Target, a histidine phosphatase family protein from Bacteria: MKMNFIPSFLTYMLLNFSTVLFAANSVETPNLENSINDTQLISGLRHGGYILYFRHGKTNHNTFDSDRINLKNCATQRLLSEEGRKEMSWIGDVIRQLDIKIGAVISSPYCRSIDTATLAFGSTEIHPDLKHTIIADEATMNLQAKALQKMLSKIPTTEGANDVLSAHTANLQEAVGIWPKPEGVAIVFKPEGNSFKYIATIRPTDWQRLLKVAGQ

Starting binder, a nanobody: QVQLQESGGGLVQPGGSLRLSCAASGLTSSILATGWFRQAPGKEREFVAMISSDGDDTDYADSVKGRFTISRDNGKNTVYLQMDSLKPEDTAVYYCAARVRIRTTGIYIDLKYSWGQGTQVTVSS

Co-folded model of the target and the binder:
């Protein structure tokens, strides 16, 4: 006798519990479906209280990082391409046109992440725990993942504003199990103090659609 | 769990080439990045190269940059290390390593390395 009812309910209850306490779990490779529609997303971002995690903009993938100690020297790093710089400036313009207020802006010390933040939002603070993690030892990668979870849990302190984090692919994957794709993507989280929820993925090309929705 | 199986080690002359393979099996959806570490006699294990499971992100130790290339197949379960311009200093046991997300009891994330058994590479005239 097949009882699809019981397995479905148990799976639903487990997924709901995990989703409430942790955003999407890492082992269920995220095919990220937005939890709200475009109108709700725009309205929510205008009200504030969200965190936008940006993966740095498009880079020139023919170049590589060659000095992971002196991160202040941009000449030794893979940098934003000309296209990536223009795209991040444009995304910043769209966010302003949508009347979305930005409060704190915090980036990785890598120049591509700093430039992403400054081109879109004007300025940024730097947090070392947002540093690229793909080669970190076991202790360091767990510490950085915990730090990012805490950052994603922190409710923005500027009334009506959203906070921005600008960092890398591996940081988000290791902390919450989300592959942020493509370069320049924003992953929207709702912080709740001691936890957070995944809300939406905004790819660079989605901003044009959001402008159209907001003009209605 | 994740199991890693290395292959492709051997003896090669200075200036030669080898290609290492690492096949992953088990709970491969939990793998975030796969790469290589090496350990020469009397030395500590050191990082060599790493590639993220989505293929977008790679990194190399300074000592192998420009000579070694890490890649992965389209099926996402095998990672390769192409080793060119080999030097006697590259002689070591090479270990495949995967960065793995593990759920423990409760809600907290636990990140670990999973290791292969190693394959010997010897660069000698």
């Amino acid at each position: 006798m097949k009882m699809n009812f019981i397995p479905s309910f148990l799976t639903y209850m487990l997924l709901n519990f995990s989703t409430v306490l942790f955003a999407a779990n890492s082992v269920e490779t995220p095919n990220l479906e937005n939890s709200i529609n475009d109108t709700q997303l725009i309205s929510g971002l205008r009200h504030g209280g969200y965190i936008l995690y940006f993966r740095h903009g498009k880079t020139n993938h023919n170049t590589f990082d060659s000095d992971r100690i002196n991160l202040k020297n941009c000449a030794t790093q893979r940098l934003l391409s000309e296209e990536g710089r223009k795209e991040m400036s444009w995304i910043g313009d769209v966010i302003r046109q949508l009347d979305i207020k930005i409060g704190a802006v915090i980036s990785s010390p890598y120049c591509r992440s700093i430039d992403t933040a400054t081109l879109a939002f004007g300025s940024t603070e730097i947090h070392p725990d947002l540093k690229h993690t793909i080669i970190a030892d076991e202790a360091t990668m767990n510490l950085q993942a915990k730090a990012l979870q805490k950052m994603l849990s922190k409710i923005p302190t500027t009334e009506g504003a959203n906070d921005v984090l600008s960092a890398h692919t591996a940081n988000l994957q290791e902390a919450v199990g989300i592959w942020p794709k493509p370069e320049g993507v924003a992953i929207v989280f709702k912080p709740e103090g001691n936890s957070f929820k995944y809300i939406a993925t905004i790819r660079p090309t989605d901003w044009q659609r959001l402008l159209k929705v907001a003009g209605q | 769990q994740v199991q890693l199986q290395e292959s492709g080690g051997g003896l090669v002359q200075p200036g030669g080439s080898l290609r290492l393979s690492c096949a992953a099996s088990g709970l491969t959806s939990s793998i975030l990045a796969t790469g290589w570490f090496r350990q020469a006699p009397g030395k500590e294990r050191e990082f060599v190269a790493m590639i993220s499971s989505d293929g977008d992100d790679t990194d190399y130790a300074d000592s192998v940059k420009g000579r070694f290339t890490i890649s992965r197949d389209n099926g996402k379960n095998t990672v390769y290390l192409q080793m060119d311009s080999l030097k006697p200093e590259d002689t070591a046991v090479y270990y495949c390593a995967a960065r793995v997300r593990i759920r423990t009891t409760g809600i907290y994330i636990d990140l670990k390395y999973s290791w292969g058994q190693g394959t010997q590479v010897t660069v000698s005239s």

Residues are numbered sequentially along each chain as shown, not by an antibody scheme. No laboratory binding data stand behind anything here: the structures and the outcomes alike are computed.

The site on the target is a patchwork. A central stretch from His132 to Asp137 offers exposed backbone and the greasy side chain of Ile134. Helical residues flank it, among them Glu138, Met141 and Gln149 on one side and Gln173 and Glu174 on another. Around the rim lie positive charges (Arg55, Arg68, Lys181) and the broad aromatic face of Trp179. The starting binder meets this surface with all three CDRs. Its CDR2 is rich in aspartates and faces the positive rim, while its long CDR3 runs along the central stretch and the helices.

## Ser52 in CDR2

The binder's Ser52 makes only slight contact with the target's Ile134 and Trp179. The first mutant puts an acid there. Would S52D be a step backward for this binder?

Yes, predicted binding worsens, and the best design so far remains the starting one. Asp52 does rest against Trp179, and the backbone of the binder's Ile107 gains a hydrogen bond to Gln149, so the contacts don't explain the loss. One possibility is that another negative charge is unwelcome in a loop that already holds several.

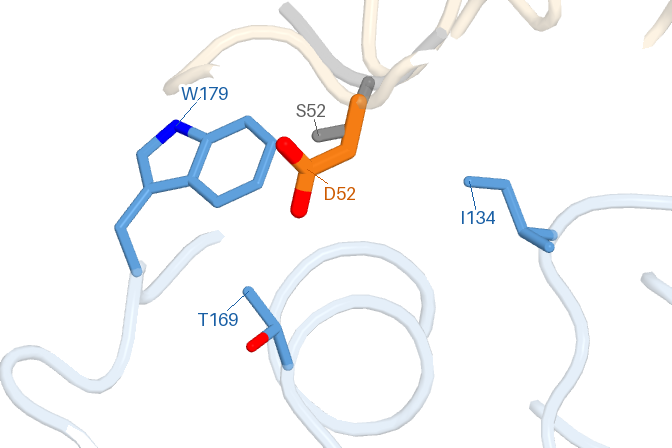
Close-up of S52D with the target's Ile134, Thr169 and Trp179; the old side chain is gray, the new one orange and the target's residues blue. Each close-up shows one of several predicted models, with close polar atoms joined by dashes; the text follows the consensus of the predictions, so the two can differ.

## Arg99 in CDR3

Arg99 is busy. Its side chain hydrogen-bonds to the target's backbone at Thr133, Ile134 and Ala136, lies against Ile134 and Met141, and forms a salt bridge with Glu174. What does R99N do to binding?

It weakens predicted binding by a wide margin, so Arg99 stays. The model can't place this mutant with confidence, which leaves no new contacts to read. Asn is shorter and uncharged, so it can't replace the salt bridge with Glu174, and that is a likely part of the loss.

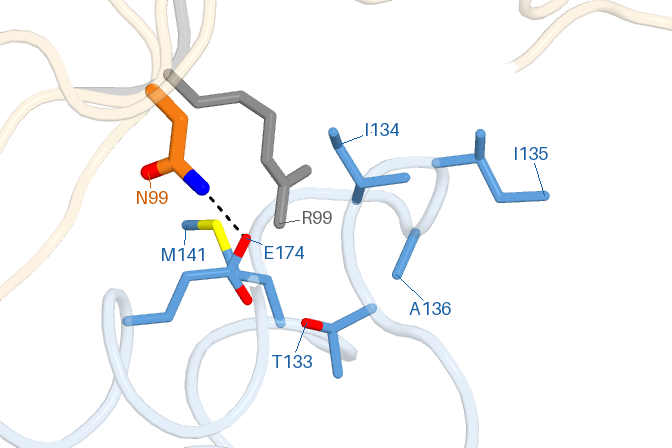
Close-up of R99N with the target's Thr133, Ile134, Ile135, Ala136, Met141 and Glu174.

## Asp59 in CDR2

Asp59 forms a salt bridge with the target's Arg68 and also packs against Arg68, Ile134 and Ile135. The swap to Glu keeps the charge and lengthens the side chain. Does D59E strengthen how the binder holds onto the target?

Yes, binding is predicted to get stronger, and D59E is carried forward. Glu59 keeps the salt bridge and its packing on Ile134 and Ile135, and adds a hydrogen bond and packing at His132. It also sits near Asp65, a like charge. The extra length probably lets the acid reach His132 without giving up Arg68. Elsewhere, the backbone of Ile107 now hydrogen-bonds to Gln149.

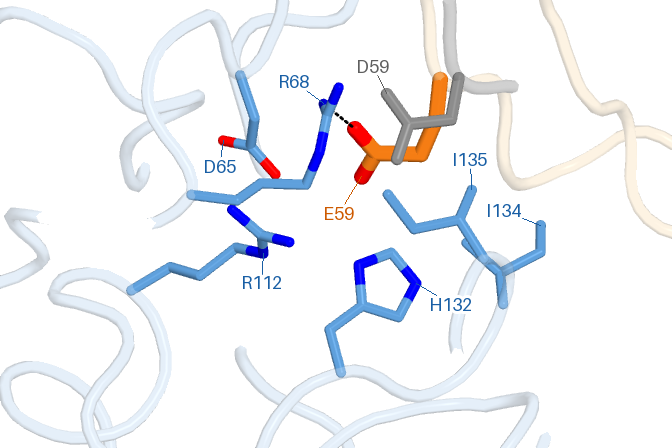
Close-up of D59E with the target's Asp65, Arg68, Arg112, His132, Ile134 and Ile135.

## Positions 99, 106 and 107 in CDR3

Three swaps arrive together. Arg99 has the contacts already described, Gly106 has no steady contact with the target, and Ile107 offers its backbone hydrogen bond to Gln149. What is the net effect on binding when the best design so far is altered to give the R99K + G106T + I107L mutant?

A net gain in predicted binding, and all three swaps are kept. Lys99 holds the salt bridge with Glu174 and the hydrogen bonds to the backbone of Thr133 and Ile134, but not the one to Ala136. Thr106 grazes Gln149, while Leu107 loses the backbone hydrogen bond and only brushes Gln149 and Asn194. Elsewhere, the binder's Lys112 gains a salt bridge with Glu138, and its Lys65 packs on Phe64. Lys99 preserves the positive charge, which plausibly helps the mutant keep its grip, but the gain can't be assigned to any one swap.

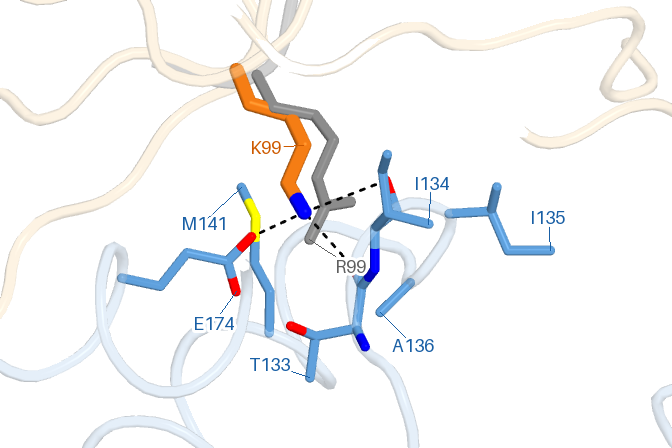
Close-up of R99K with the target's Thr133, Ile134, Ile135, Ala136, Met141 and Glu174.

## Tyr113 in CDR3

Tyr113 packs on the target's Asp137, Glu138 and Met141. Its side chain hydrogen-bonds to the backbone of Ala136, and its own backbone hydrogen-bonds to Glu138. Is the effect of Y113L on affinity positive, negative, or null?

Negative, and strongly so in the prediction; Tyr113 stays. Leu113 keeps the packing and the backbone hydrogen bond to Glu138, but the side-chain hydrogen bond to Ala136 is gone. Leu has no polar group to make it, which probably accounts for some of the damage.

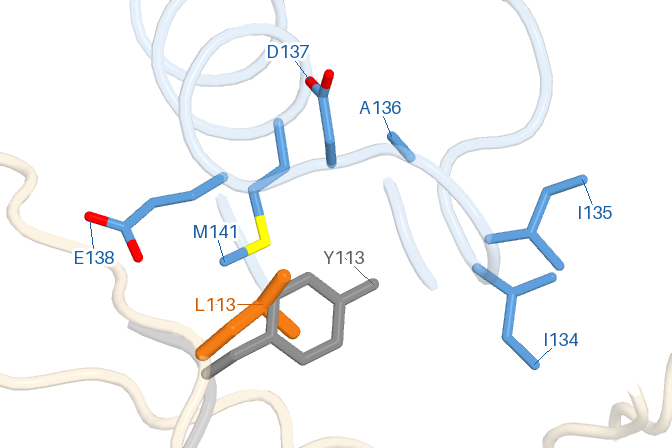
Close-up of Y113L with the target's Ile134, Ile135, Ala136, Asp137, Glu138 and Met141.

## Asp56 in CDR2

Asp56 forms a salt bridge with the target's Arg55. The next swap is close in size but removes the charge. Would D56N be a step backward for this binder?

Yes, a large one by prediction, and the best design so far is unchanged. Asn56 merely grazes Arg55 and His61. The binder's Glu59 also loses its contacts with His132, and the backbone of Tyr60 loses a hydrogen bond to Arg68. A neutral side chain can't form the salt bridge with Arg55, which is the likeliest root of the loss.

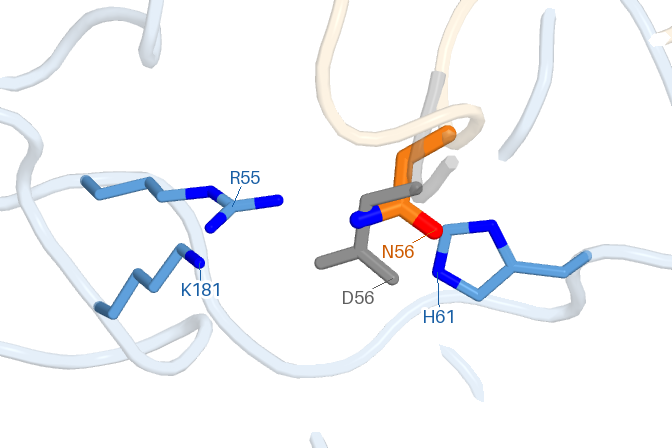
Close-up of D56N with the target's Arg55, His61 and Lys181.

## Positions 54, 99 and 112

Asp54 packs on the target's Trp179. Lys99 bonds to the central backbone and to Glu174. Lys112 packs on Glu138 and forms a salt bridge with it. What does D54E + K99D + K112H do to binding?

It weakens predicted binding severely, and none of the three swaps is kept. No trustworthy placement emerges for this mutant, so its contacts can't be described. K99D would set a negative charge where the target presents Glu174, a plausible contributor, though the trial can't separate the three.

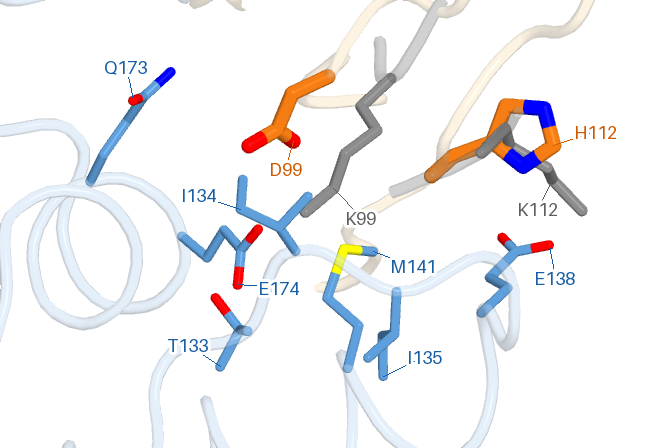
Close-up of K99D and K112H with the target's Thr133, Ile134, Ile135, Glu138, Met141, Gln173 and Glu174.

## Ile109 in CDR3

Ile109 nestles against the target's Ala145, Lys146 and Gln149. Val is slightly smaller and just as greasy. Does I109V strengthen how the binder holds onto the target?

No, predicted binding stays roughly where it was, and Ile109 is retained. Val109 touches the same three residues, probably because its size and character are so similar. Asp54 and Asp56 of the binder gain packing on Lys181, while Glu59 loses its hydrogen bond to His132.

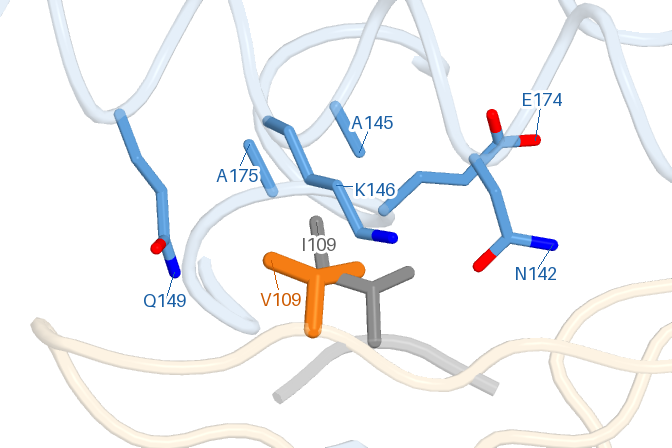
Close-up of I109V with the target's Asn142, Ala145, Lys146, Gln149, Glu174 and Ala175.

## Leu32 in CDR1

Leu32 packs on the target's Gln173 and Glu174. What is the net effect on binding when the best design so far is altered to give the L32F mutant?

A net gain in predicted binding, so L32F is carried forward. Phe32 keeps both contacts and adds Trp179. A larger, aromatic side chain likely suits that aromatic neighbor. Thr106 of the binder also comes to rest on Ser195.

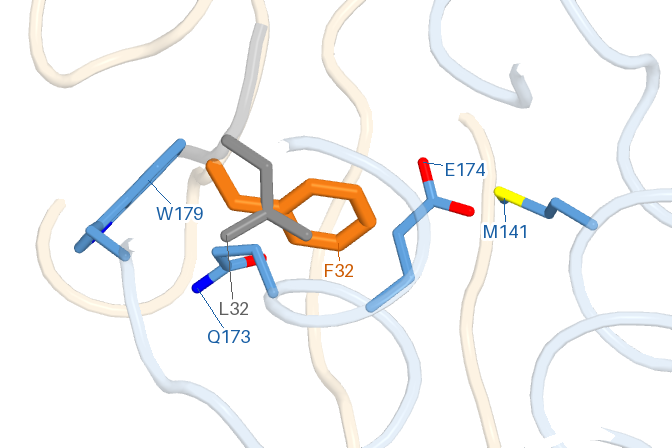
Close-up of L32F with the target's Met141, Gln173, Glu174 and Trp179.

## Positions 54, 101 and 106

Asp54 now packs on Trp179 and Lys181 and forms a salt bridge with Lys181. The side chain of Arg101 hydrogen-bonds to the backbone of Gln173 and Glu174 and to the side chain of Gln173. Thr106 packs on Ser195 and Phe196. Is the effect of D54T + R101Q + T106Y on affinity positive, negative, or null?

Negative, with a large predicted loss; all three original residues stay. The whole binder shifts on the target. Thr54 has no steady contact, Gln101 scarcely meets Glu174, and Tyr106 has a backbone hydrogen bond to Gln149. Phe32 leaves Trp179, Asp56 loses its salt bridge with Arg55, and Asp57 no longer packs on Ile134. Losing the charges at 54 and 101 may contribute, but the shares can't be divided.

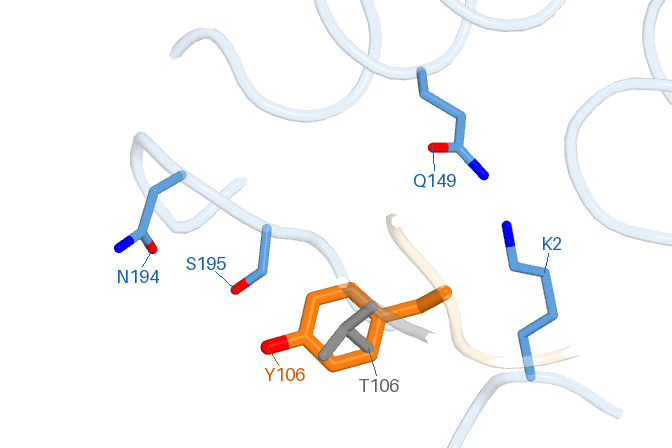
Close-up of T106Y, with the old binder laid onto the new pose and the target's Lys2, Gln149, Asn194 and Ser195.

## Ser53 in CDR2

Ser53 lightly touches the target's Val27 and Trp179. Would S53R be a step backward for this binder?

Yes, predicted binding worsens, and Ser53 is kept. Arg53 does pack on Trp179, though Thr106 loses its contact with Ser195. That small exchange doesn't clearly explain the result.

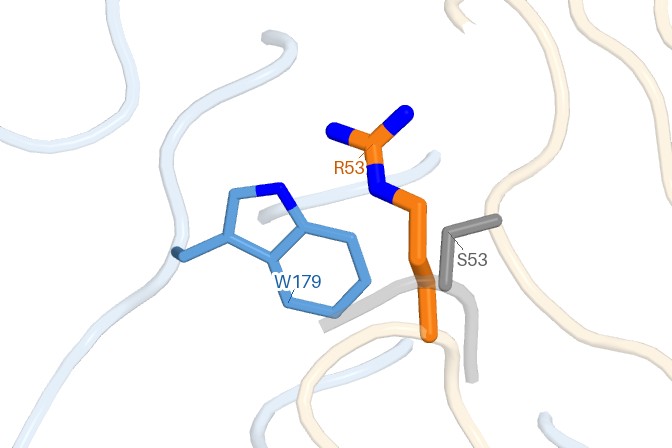
Close-up of S53R with the target's Trp179.

## Asp57 in CDR2

Asp57 hydrogen-bonds to the target's His132 and packs on Ile134. What does D57G do to binding?

It weakens predicted binding greatly, and the best design so far keeps its Asp. The mutant's placement is too uncertain to interpret. Gly has no side chain with which to replace either contact, which is probably part of the problem.

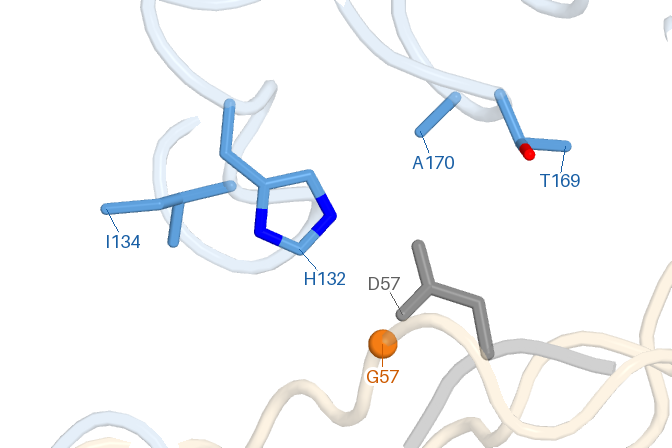
Close-up of D57G with the target's His132, Ile134, Thr169 and Ala170.

## Positions 27, 32 and 113

Leu27 has a faint contact with the target's Asn25. Phe32 packs on Gln173, Glu174 and Trp179, and Tyr113 has the contacts seen before. Does L27R + F32L + Y113L strengthen how the binder holds onto the target?

No, predicted binding gets much weaker, and the mutant is set aside. Arg27 finds no steady contact, Leu32 gives up Trp179, and Leu113 again lacks the hydrogen bond to the backbone of Ala136. Lys112 also stops packing on Glu138. Y113L was already very damaging alone, so it probably matters here too, but the other two swaps can't be cleared.

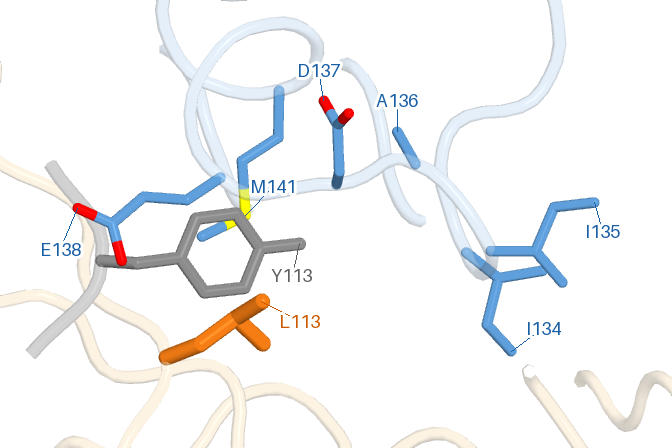
Close-up of Y113L with the target's Ile134, Ile135, Ala136, Asp137, Glu138 and Met141.

## Positions 54, 109 and 113

Asp54 holds Trp179 and Lys181, Ile109 sits against Ala145, Lys146 and Gln149, and Tyr113 combines packing with its two hydrogen bonds. What is the net effect on binding when the best design so far is altered to give the D54N + I109L + Y113R mutant?

A large net loss in predicted binding, so the best design so far stands. Asn54 keeps Trp179 but not Lys181, and Leu109 loses Gln149. Arg113 retains the hydrogen bond to the backbone of Ala136 but loses its packing and its backbone hydrogen bond to Glu138. Asn54's missing charge fits the lost salt bridge, though no single swap can be blamed for the whole result.

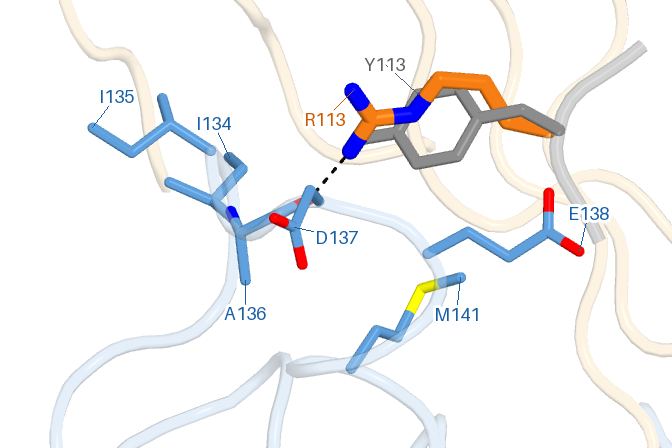
Close-up of Y113R with the target's Ile134, Ile135, Ala136, Asp137, Glu138 and Met141.

## What this target wants from a binder

The overall best design carries L32F + D59E + R99K + G106T + I107L, and its predicted binding is far better than that of the starting binder: QVQLQESGGGLVQPGGSLRLSCAASGLTSSIFATGWFRQAPGKEREFVAMISSDGDDTEYADSVKGRFTISRDNGKNTVYLQMDSLKPEDTAVYYCAAKVRIRTTTLYIDLKYSWGQGTQVTVSS

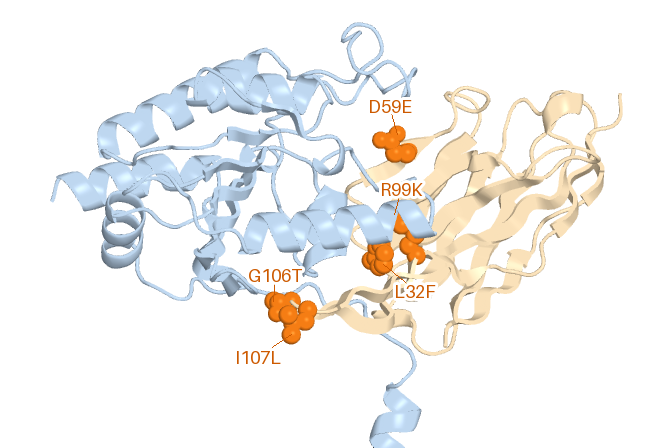
The whole final complex, with the target pale blue, the binder pale orange and the side chains that differ from the start shown as orange spheres.

The predictions favor acids in CDR2 facing the positive rim. Position 56 wants Asp for Arg55, position 57 wants Asp for His132 and Ile134, and position 59 does better with the longer Glu, which serves both Arg68 and His132. Asp54 also looks worth keeping for Lys181 and Trp179, but its replacements were tried only in company. More charge isn't always better: Asp at 52 and Arg at 53 both cost predicted binding, so Ser is the safer choice at each.

In CDR3, position 99 calls for a long, positive side chain to meet Glu174 and the central backbone. Arg and Lys both serve, but whether Lys is itself an improvement is unresolved. Tyr113 appears hard to replace: Leu keeps its packing and fails alone, while Arg keeps its hydrogen bond to Ala136 and sits in a failed combination. Arg101 is probably valuable too, though it was never tested by itself. Position 109 needs a modest greasy side chain, and Ile and Val serve about equally. In CDR1, position 32 favors aromatic Phe, which reaches Trp179.

Above all, the predictions advise against removing charge at 56 or 99, trimming 57 to Gly, or replacing Tyr113.